# Strand edge and greasy groove: a binder for a condensation domain

How does a small protein hold a surface that is half strand edge and half oily groove? The edge of a strand offers backbone groups that want hydrogen-bond partners, while the groove beside it wants snug, water-shy side chains. Charged residues sit around both, so a binder must satisfy polar groups without spoiling the greasy contact.

The target is a condensation domain-containing protein from Streptomyces; such domains typically form peptide bonds in the assembly of natural products. The binder is a minibinder of 63 residues. Nothing here was measured: the structures and every binding outcome are computed predictions.

Target sequence: MALDQARIEGLEAEVPGLVDVLPVSPLQEGLLFHALFDEQGTDVYVEQLDLGLDGPLDAGVLRASWQALLDRHASLRAGFRQLSGVDQPVQVVAREVVLPWREEDISGLADDEKAAEAERLGIEERARRFDLAVPPLVRILLVRTGPDQHRMMITLHH

Starting binder sequence: MLKFYLKNLGGDPEYSEEEVAKIVEKAVEKVEEEEEEEDEEEDEEERKEKIYYKVLEAILILL

Predicted complex (target, then binder):
Amino acid sequence: MALDQARIEGLEAEVPGLVDVLPVSPLQEGLLFHALFDEQGTDVYVEQLDLGLDGPLDAGVLRASWQALLDRHASLRAGFRQLSGVDQPVQVVAREVVLPWREEDISGLADDEKAAEAERLGIEERARRFDLAVPPLVRILLVRTGPDQHRMMITLHH
Amino acid sequence: MLKFYLKNLGGDPEYSEEEVAKIVEKAVEKVEEEEEEEDEEEDEEERKEKIYYKVLEAILILL
């Protein structure tokens, strides 16, 4: 990556806690071009995994475990920026990020309404666009559906 | 004991419930093996955090 000192200093001013600037791969470059410059509806590079969790759940510990993963893995703290005067976008890695975490409780709904509401919440969460310049590019939605029943919806941008 | 199982994968499920369950089971087994090798006594909270962390890490590999 061929960056001069002025561009590095500019990035540090724009990205709180910047610890690294990395090149993108040719595959990332192609995907990013569409994501950064294509304003179409649903972002096709967003993936969502919808997991049921049955049994006693400590949501606080679960959240902390997710945060520990972000703290350990720099690739989870990367975002993408297009720099002035540079033809290719770069990855910008933040030292620390706060996991986007949302909790919903639908355990009070009638049982025949829960599946539709959980689906609606997941669709809504998947439809939210990512700002690729602001890591992390992952969000967690935890939905309580009963006393010891949850759904964890992991939404991420590739 | 908390169980994880696949409900939905964004309109194109590449993973079966059995595959997710196996990945979760392997992650729990790995935590148990590490505890035996280290011969450590842990409180319930630390064990729970290790299990959640390892399971989540394994799930991220699917993605």

In the starting model, the binder's first strand (residues 3 to 10) pairs with the target strand running from Q48 to D54, backbone to backbone. The binder's second helix lies over target residues V61, L62, S65, W66 and L69, with Y52, Y53, L56 and L60 facing them. The binder's last residue, L63, touches target strands near L49 and L156.

Each variant below is compared with the parent sequence, meaning the best design so far. An edit such as L2->V replaces binder residue L2 with valine.

## 1. L2->V

Pick the right words for the predicted binding of the L2->V variant: stronger, weaker or about equal?

Result: Stronger, by prediction, so V2 joins the parent sequence. This residue sits in the loop just before the first strand. L2 packs against target L53, G55 and L57; V2 keeps all three and adds D54. Valine is smaller but still greasy, which probably suits this shallow contact.

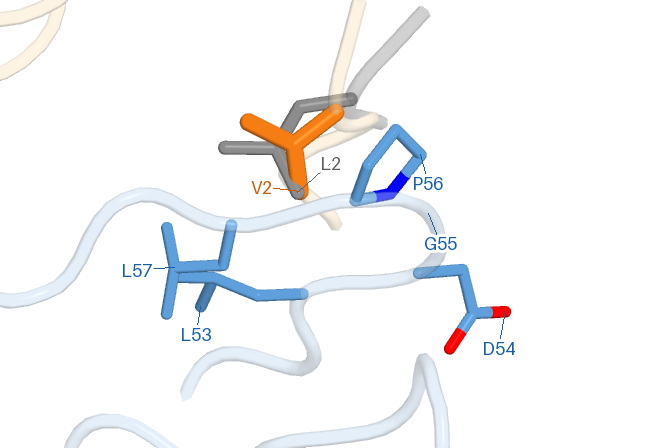
Binder L2->V beside target L53, D54, G55, P56 and L57, with the old side chain gray, the new one orange and the target blue. Each close-up shows one of several predicted models, with close polar atoms joined by dashes; the discussion ignores those that don't recur across predictions.

## 2. Y52->L with E57->D

Is predicted binding better after Y52->L and E57->D, or not?

Result: Not; it is predicted to be worse, and the parent sequence stands. Both residues are on the second helix. Y52 packs on target L57, D58, V61 and L62 and hydrogen-bonds to the backbone of D58. L52 keeps V61 and L62 and gains S65, but has no hydroxyl to make that bond. D57 still packs on L69 and bonds to H73, as E57 does. The lost tyrosine contacts are the likelier cause, though the pair was not separated.

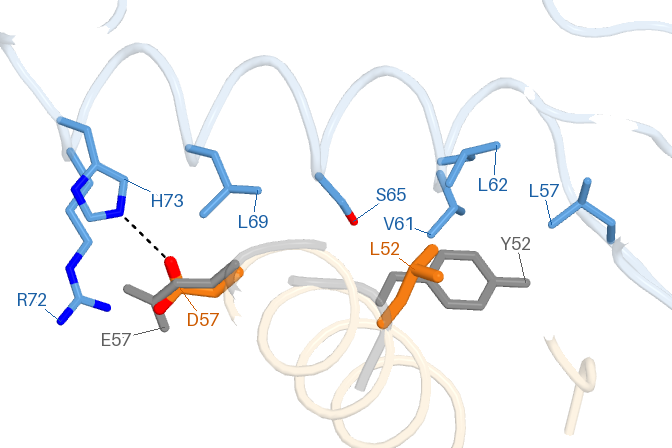
Binder Y52->L and E57->D near target L57, V61, L62, S65, L69, R72 and H73.

## 3. L56->V with E57->L

True or false: with L56->V and E57->L, the binder is predicted to bind the target less well than the parent sequence.

Result: True, and by a large margin; neither edit is kept. L56, on the second helix, packs on target L62, S65, W66, L69 and M152, while V56 reaches only W66 and L69. L57 still touches L69 but cannot make E57's hydrogen bond to H73. A shorter side chain and a lost polar contact may both cost binding; their shares are unknown.

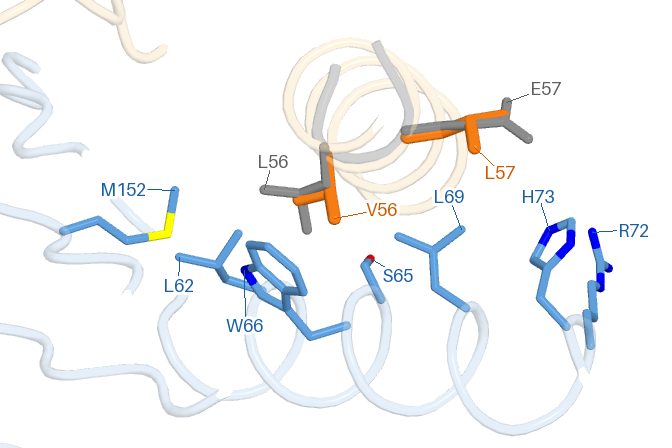
Binder L56->V and E57->L near target L62, S65, W66, L69, R72, H73 and M152.

## 4. Y52->E with I59->V

Evaluate the effect of Y52->E and I59->V on the binder's predicted affinity for the target.

Result: Predicted affinity decreases greatly, and the parent sequence is unchanged. In the parent, Y52 covers target L57, D58, V61 and L62, and I59, further along the same helix, packs on L51. The variant's complex is not modelled confidently, so its new contacts cannot be read. Glutamate would place a negative charge near the target's own D58, a plausible part of the problem, but I59->V came with it.

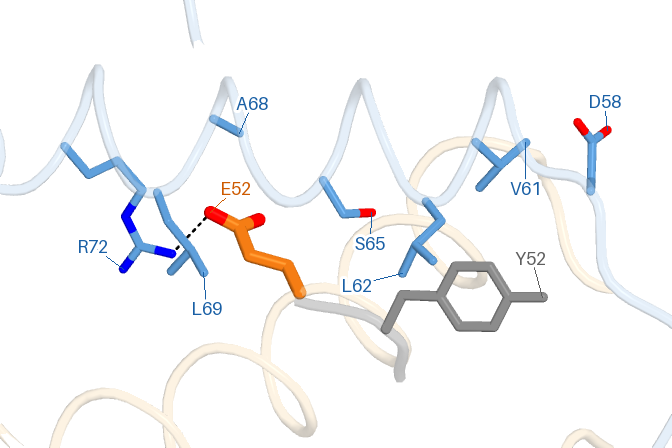
Binder Y52->E near target D58, V61, L62, S65, A68, L69 and R72.

## 5. D12->N

After the D12->N edit, does predicted binding to the target go down?

Result: No, it stays about level, and the parent sequence keeps D12. This loop residue has no steady contact with the target, either as aspartate or as asparagine. Removing a charge here probably matters little because nothing on the target is close enough to feel it strongly.

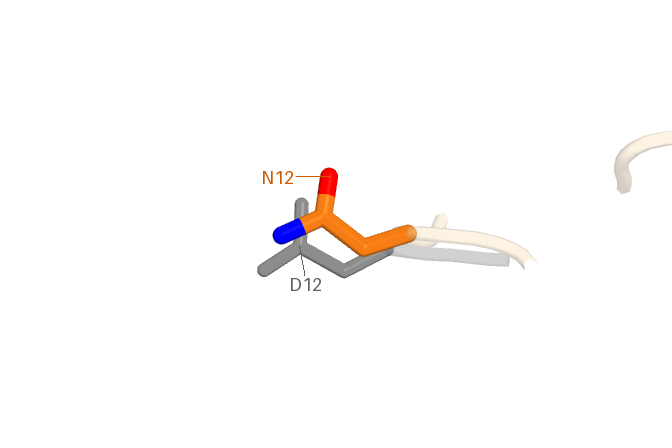
Binder D12->N, with no target residue close enough to be drawn.

## 6. Y53->L with L56->Y

Does the variant with Y53->L and L56->Y show enhanced predicted affinity over the parent sequence?

Result: No, it is strongly diminished, and both edits are dropped. On the second helix, L53 keeps Y53's contacts with target A68 and L69 and adds R72. Y56 keeps all of L56's contacts and gains a hydrogen bond to W66. The listed contacts therefore do not explain the fall. One possibility is that the larger, more polar tyrosine sits uneasily in a groove that held leucine.

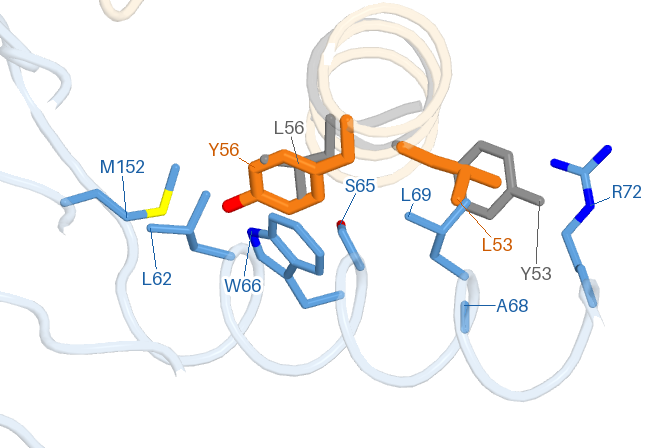
Binder Y53->L and L56->Y near target L62, S65, W66, A68, L69, R72 and M152.

## 7. Y52->F with I59->T

Pick the right words for the predicted binding of the Y52->F, I59->T variant: stronger, weaker or about equal?

Result: Much weaker, by prediction, so the parent sequence carries on. Phenylalanine keeps the ring of Y52 but lacks the hydroxyl that bonds to the backbone of target D58. Threonine is more polar than I59, which packs on target L51. Either loss could hurt, and without a confident model of the new complex they cannot be told apart.

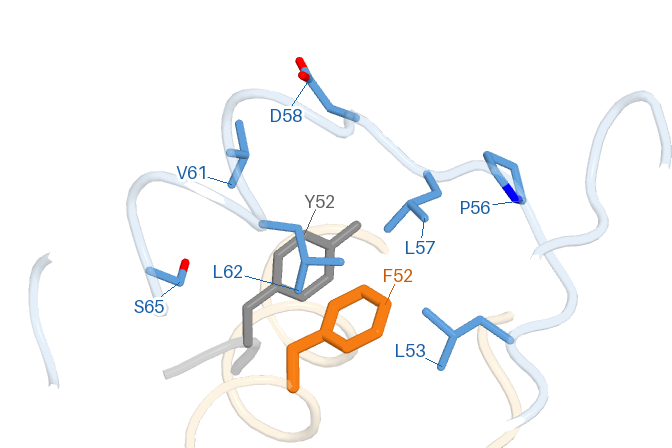
Binder Y52->F near target L53, P56, L57, D58, V61, L62 and S65.

## 8. K3->M with L56->I

Is predicted binding better after K3->M and L56->I, or not?

Result: Not better; it is about the same, and the parent sequence stays. M3, on the first strand, keeps the backbone pairing with target D54, which does not depend on the side chain. On the helix, I56 touches W66 and L69 but no longer L62, S65 or M152. Isoleucine is as greasy as leucine and similar in size, which may be why the swap is tolerated.

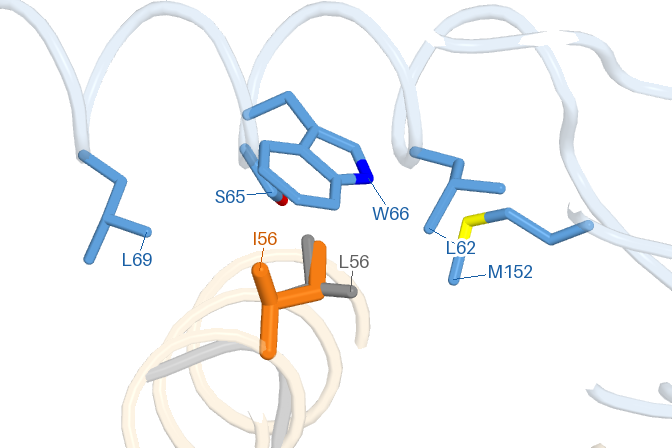
Binder L56->I near target L62, S65, W66, L69 and M152.

## 9. L6->N with L56->W

True or false: with L6->N and L56->W, the binder is predicted to bind the target less well than the parent sequence.

Result: True, it is predicted to bind less well, and neither edit is carried forward. On the first strand, L6 packs on target L49, while N6 makes only slight contact with D50 and L51. On the helix, W56 gains L51 and a hydrogen bond to S65 but loses L69. Polar asparagine is a poor stand-in for a greasy leucine, though the bulky tryptophan may share the blame.

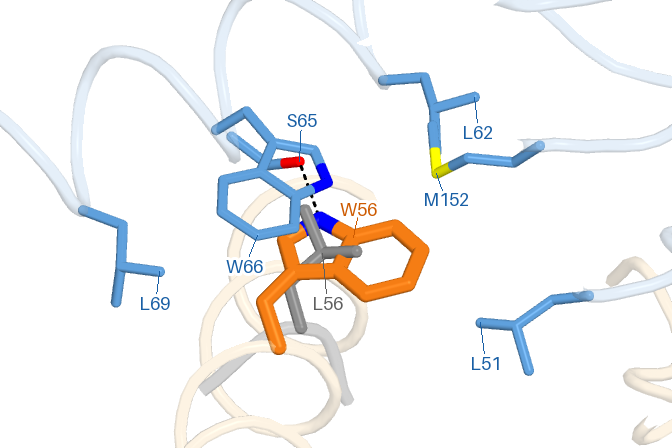
Binder L56->W near target L51, L62, S65, W66, L69 and M152.

## 10. K7->S

Evaluate the effect of K7->S on the binder's predicted affinity for the target.

Result: No discernible effect is predicted, and K7 remains in the parent sequence. This strand residue pairs backbone to backbone with target D50, and S7 does the same. Lysine lies close to R151, a like charge; serine instead hydrogen-bonds to R151 but is smaller and loses contact with G52. These small changes may simply offset each other.

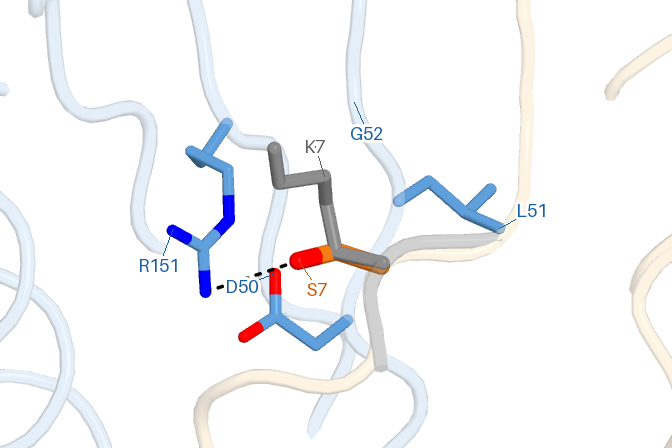
Binder K7->S near target D50, L51, G52 and R151.

## 11. F4->T

After the F4->T edit, does predicted binding to the target go down?

Result: Yes, it is predicted to go down, and F4 stays. As the only edit, it can be held responsible. F4, on the first strand, packs on target L53, L62 and M152, whereas T4 only grazes L51 and G52. The backbone pairing between binder K3 and target D54 disappears too. A small, more polar side chain probably cannot replace the greasy cover of the phenyl ring.

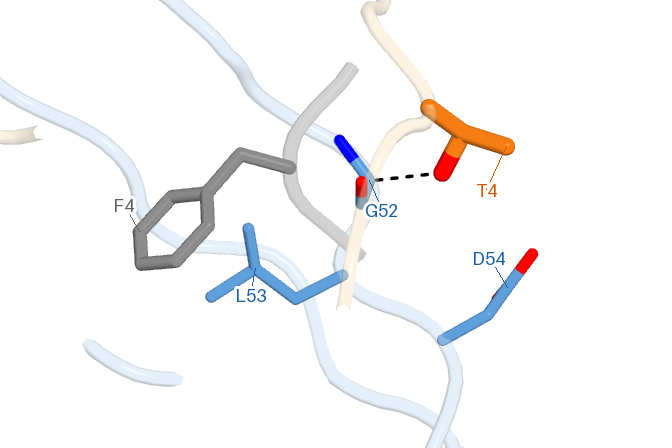
Binder F4->T near target G52, L53 and D54, with the old binder laid onto the new pose.

## 12. Y52->M with E57->L

Does the variant with Y52->M and E57->L show enhanced predicted affinity over the parent sequence?

Result: No, it is far diminished, and the parent sequence is kept. M52 packs on target L62 and S65 but gives up L57, V61 and D58, including the hydrogen bond to D58's backbone. L57 holds on to target L69 and loses E57's bond to H73. Two greasy side chains replace two that made polar contacts, a likely but unseparated cause.

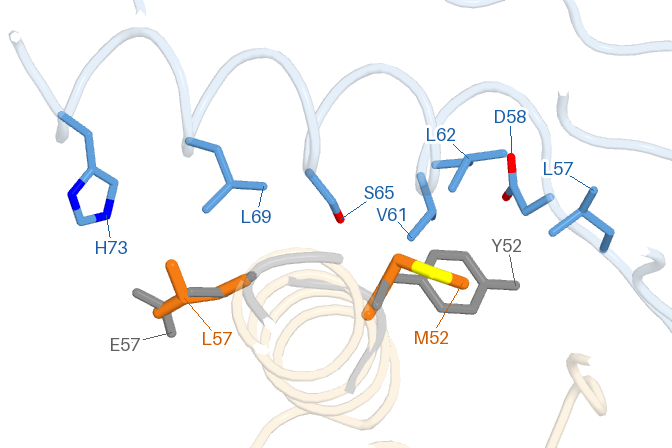
Binder Y52->M and E57->L near target L57, D58, V61, L62, S65, L69 and H73.

## 13. L9->T with L56->F

Pick the right words for the predicted binding of the L9->T, L56->F variant: stronger, weaker or about equal?

Result: Much weaker, by prediction, and neither edit is retained. Residue 9, on the first strand, has no steady target contact before or after, so suspicion falls on the helix. F56 keeps target L62, S65, W66 and M152 but loses L69, and binder K48 loses its salt bridge with target D58. The rigid ring may fit less well than leucine, though this pair does not prove it.

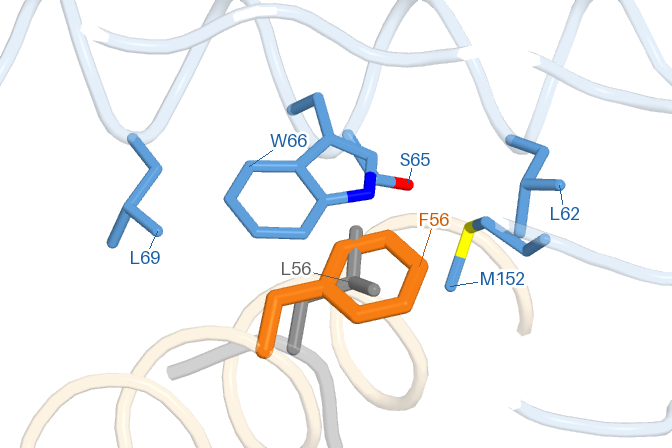
Binder L56->F near target L62, S65, W66, L69 and M152.

## 14. Y52->R with E57->A

Is predicted binding better after Y52->R and E57->A, or not?

Result: Not; it is predicted to be far worse, so the parent sequence holds. Y52's packing on target L57, V61 and L62 is at stake, as is E57's hydrogen bond to H73. The new complex has no trustworthy model, so the replacement contacts are unknown. A charged arginine is probably a poor match for those greasy neighbors, while alanine is too small to replace glutamate's reach.

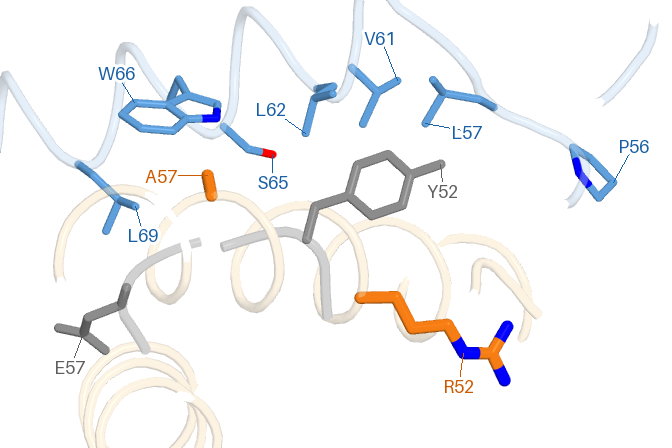
Binder Y52->R and E57->A near target P56, L57, V61, L62, S65, W66 and L69.

## 15. K48->A with L63->M

True or false: with K48->A and L63->M, the binder is predicted to bind the target less well than the parent sequence.

Result: False; it is predicted to bind better, and both edits enter the parent sequence. On the helix, A48 gives up K48's salt bridge with target D58 and barely meets V61. At the chain's end, M63 keeps target L49 and L156 and adds E47 and I154. The longer, flexible methionine may more than repay the lost salt bridge, but the two effects were not isolated.

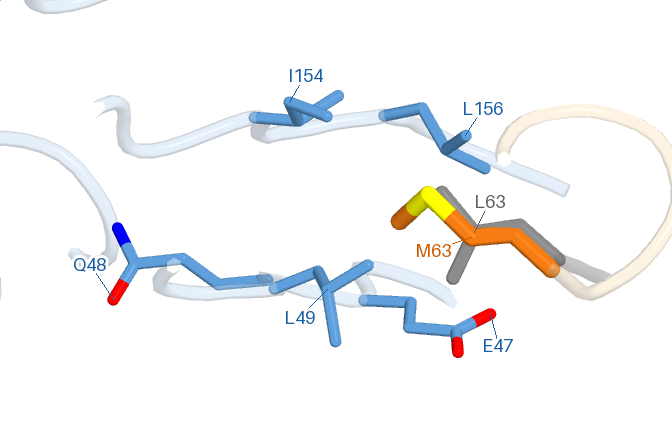
Binder L63->M near target E47, Q48, L49, I154 and L156.

## 16. L9->Q with E49->F

Evaluate the effect of L9->Q and E49->F on the binder's predicted affinity for the target.

Result: Predicted affinity increases, and both edits are carried forward. On the helix, E49 packs only on target V61, while F49 covers V61, A64, S65 and A68. On the strand, Q9 makes just light contact with Q48 and L49, but neighboring G10 now pairs with Q48 through the backbone. The broad greasy ring is the more obvious source of the gain, though Q9 may contribute.

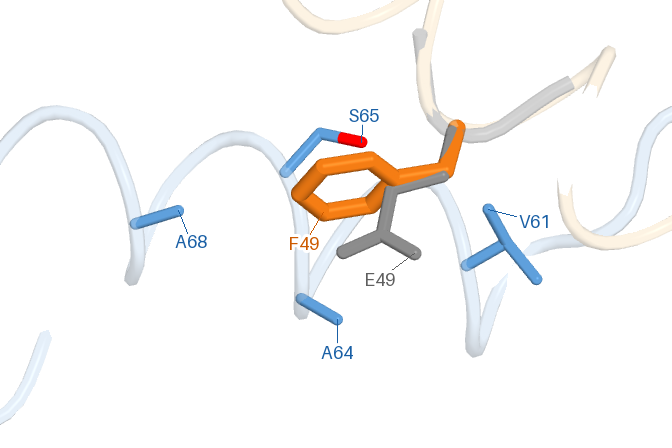
Binder E49->F near target V61, A64, S65 and A68.

## 17. K7->I with I59->A

After K7->I and I59->A, does predicted binding to the target go down?

Result: Yes, it is predicted to fall sharply, and the parent sequence is unchanged. I7 keeps the backbone pairing with target D50 and the packing on L51 and R151, and adds G52. A59, on the helix, has only faint contact with L49, L51 and I154, where I59 packed firmly on L51. The shrunken side chain at 59 looks the likelier culprit, but this variant alone cannot settle it.

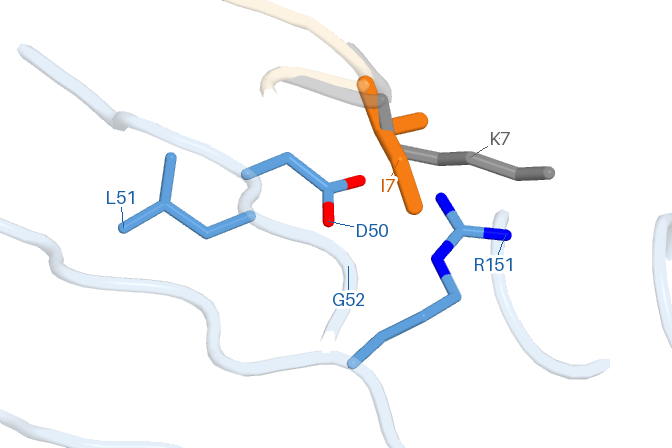
Binder K7->I near target D50, L51, G52 and R151.

## 18. N8->G

Does the N8->G variant show enhanced predicted affinity over the parent sequence?

Result: No, it is comparable, and N8 stays in the parent sequence. The asparagine side chain packs on target D50, and glycine has none to do so. Yet the backbone pairing with D50 survives, which probably matters more at this strand position than the side chain.

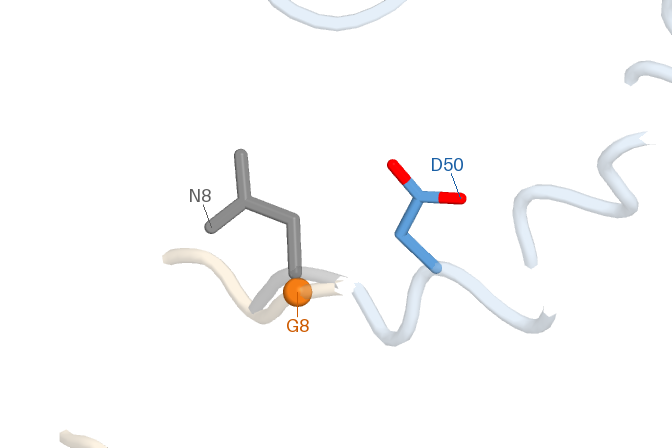
Binder N8->G beside target D50.

## 19. K7->I with L60->I

Pick the right words for the predicted binding of the K7->I, L60->I variant: stronger, weaker or about equal?

Result: About equal, by prediction, so the parent sequence stays. I7 again keeps its backbone pairing with target D50. On the helix, I60 holds W66 and adds L69 and L156, while binder L56 loses L69. One greasy residue replaces another at 60, which may explain the small effect. Since K7->I is tolerated here, I59->A becomes the stronger suspect in variant 17.

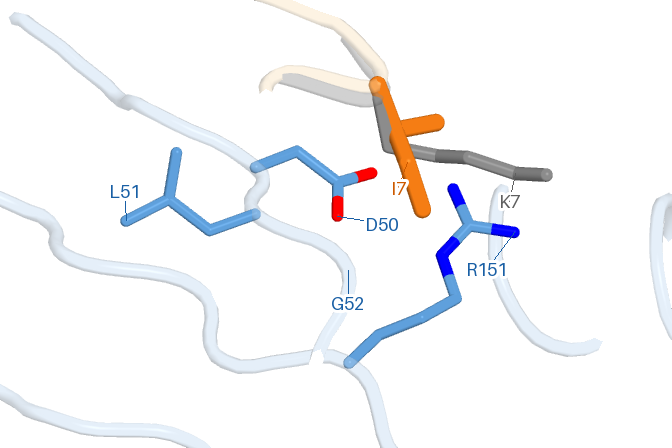
Binder K7->I near target D50, L51, G52 and R151.

## The best design

The parent sequence after the last variant is the overall best, carrying L2->V, L9->Q, K48->A, E49->F and L63->M. It is predicted to bind far better than the starting design, with a confidently modelled interface.

Final binder sequence: MVKFYLKNQGGDPEYSEEEVAKIVEKAVEKVEEEEEEEDEEEDEEERAFKIYYKVLEAILILM

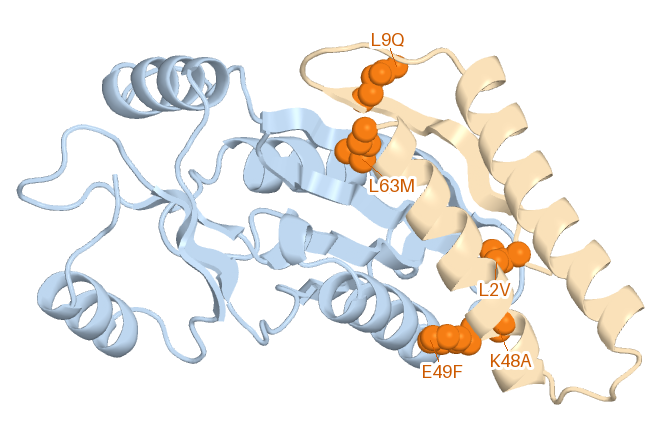
The whole final complex, target pale blue and binder pale orange, with the side chains that differ from the start as orange spheres.

## What this target wants from a binder

The predictions favor a strand that pairs with the target's edge from Q48 to D54. Because the backbone does that work, side chains at binder positions 3, 7 and 8 are fairly free to vary. Position 4 is different: it wants a large greasy side chain, and threonine alone weakens predicted binding. Position 6 probably wants a greasy one too, though asparagine was tried there only alongside another edit. Valine suits position 2.

On the helix, position 52 favors tyrosine, which combines greasy packing with a hydrogen bond to the backbone of target D58. Leucine, methionine, phenylalanine, glutamate and arginine all came out worse, though always with a second edit. Position 56 favors leucine, with isoleucine tolerated; valine and the aromatic residues appeared only in weaker pairs. Position 59 seems to need isoleucine's full bulk, and position 60 accepts leucine or isoleucine. Phenylalanine at 49 and methionine at 63 both add greasy contact in variants predicted to improve, although each arrived with a partner.

What to avoid, then, is a charged or shortened side chain facing the groove, or a bulky ring at position 56. Replacing E57 is also doubtful, since every variant that did so lost predicted affinity, but never on its own. The salt bridge from K48 to target D58 appears dispensable, at least when methionine fills position 63.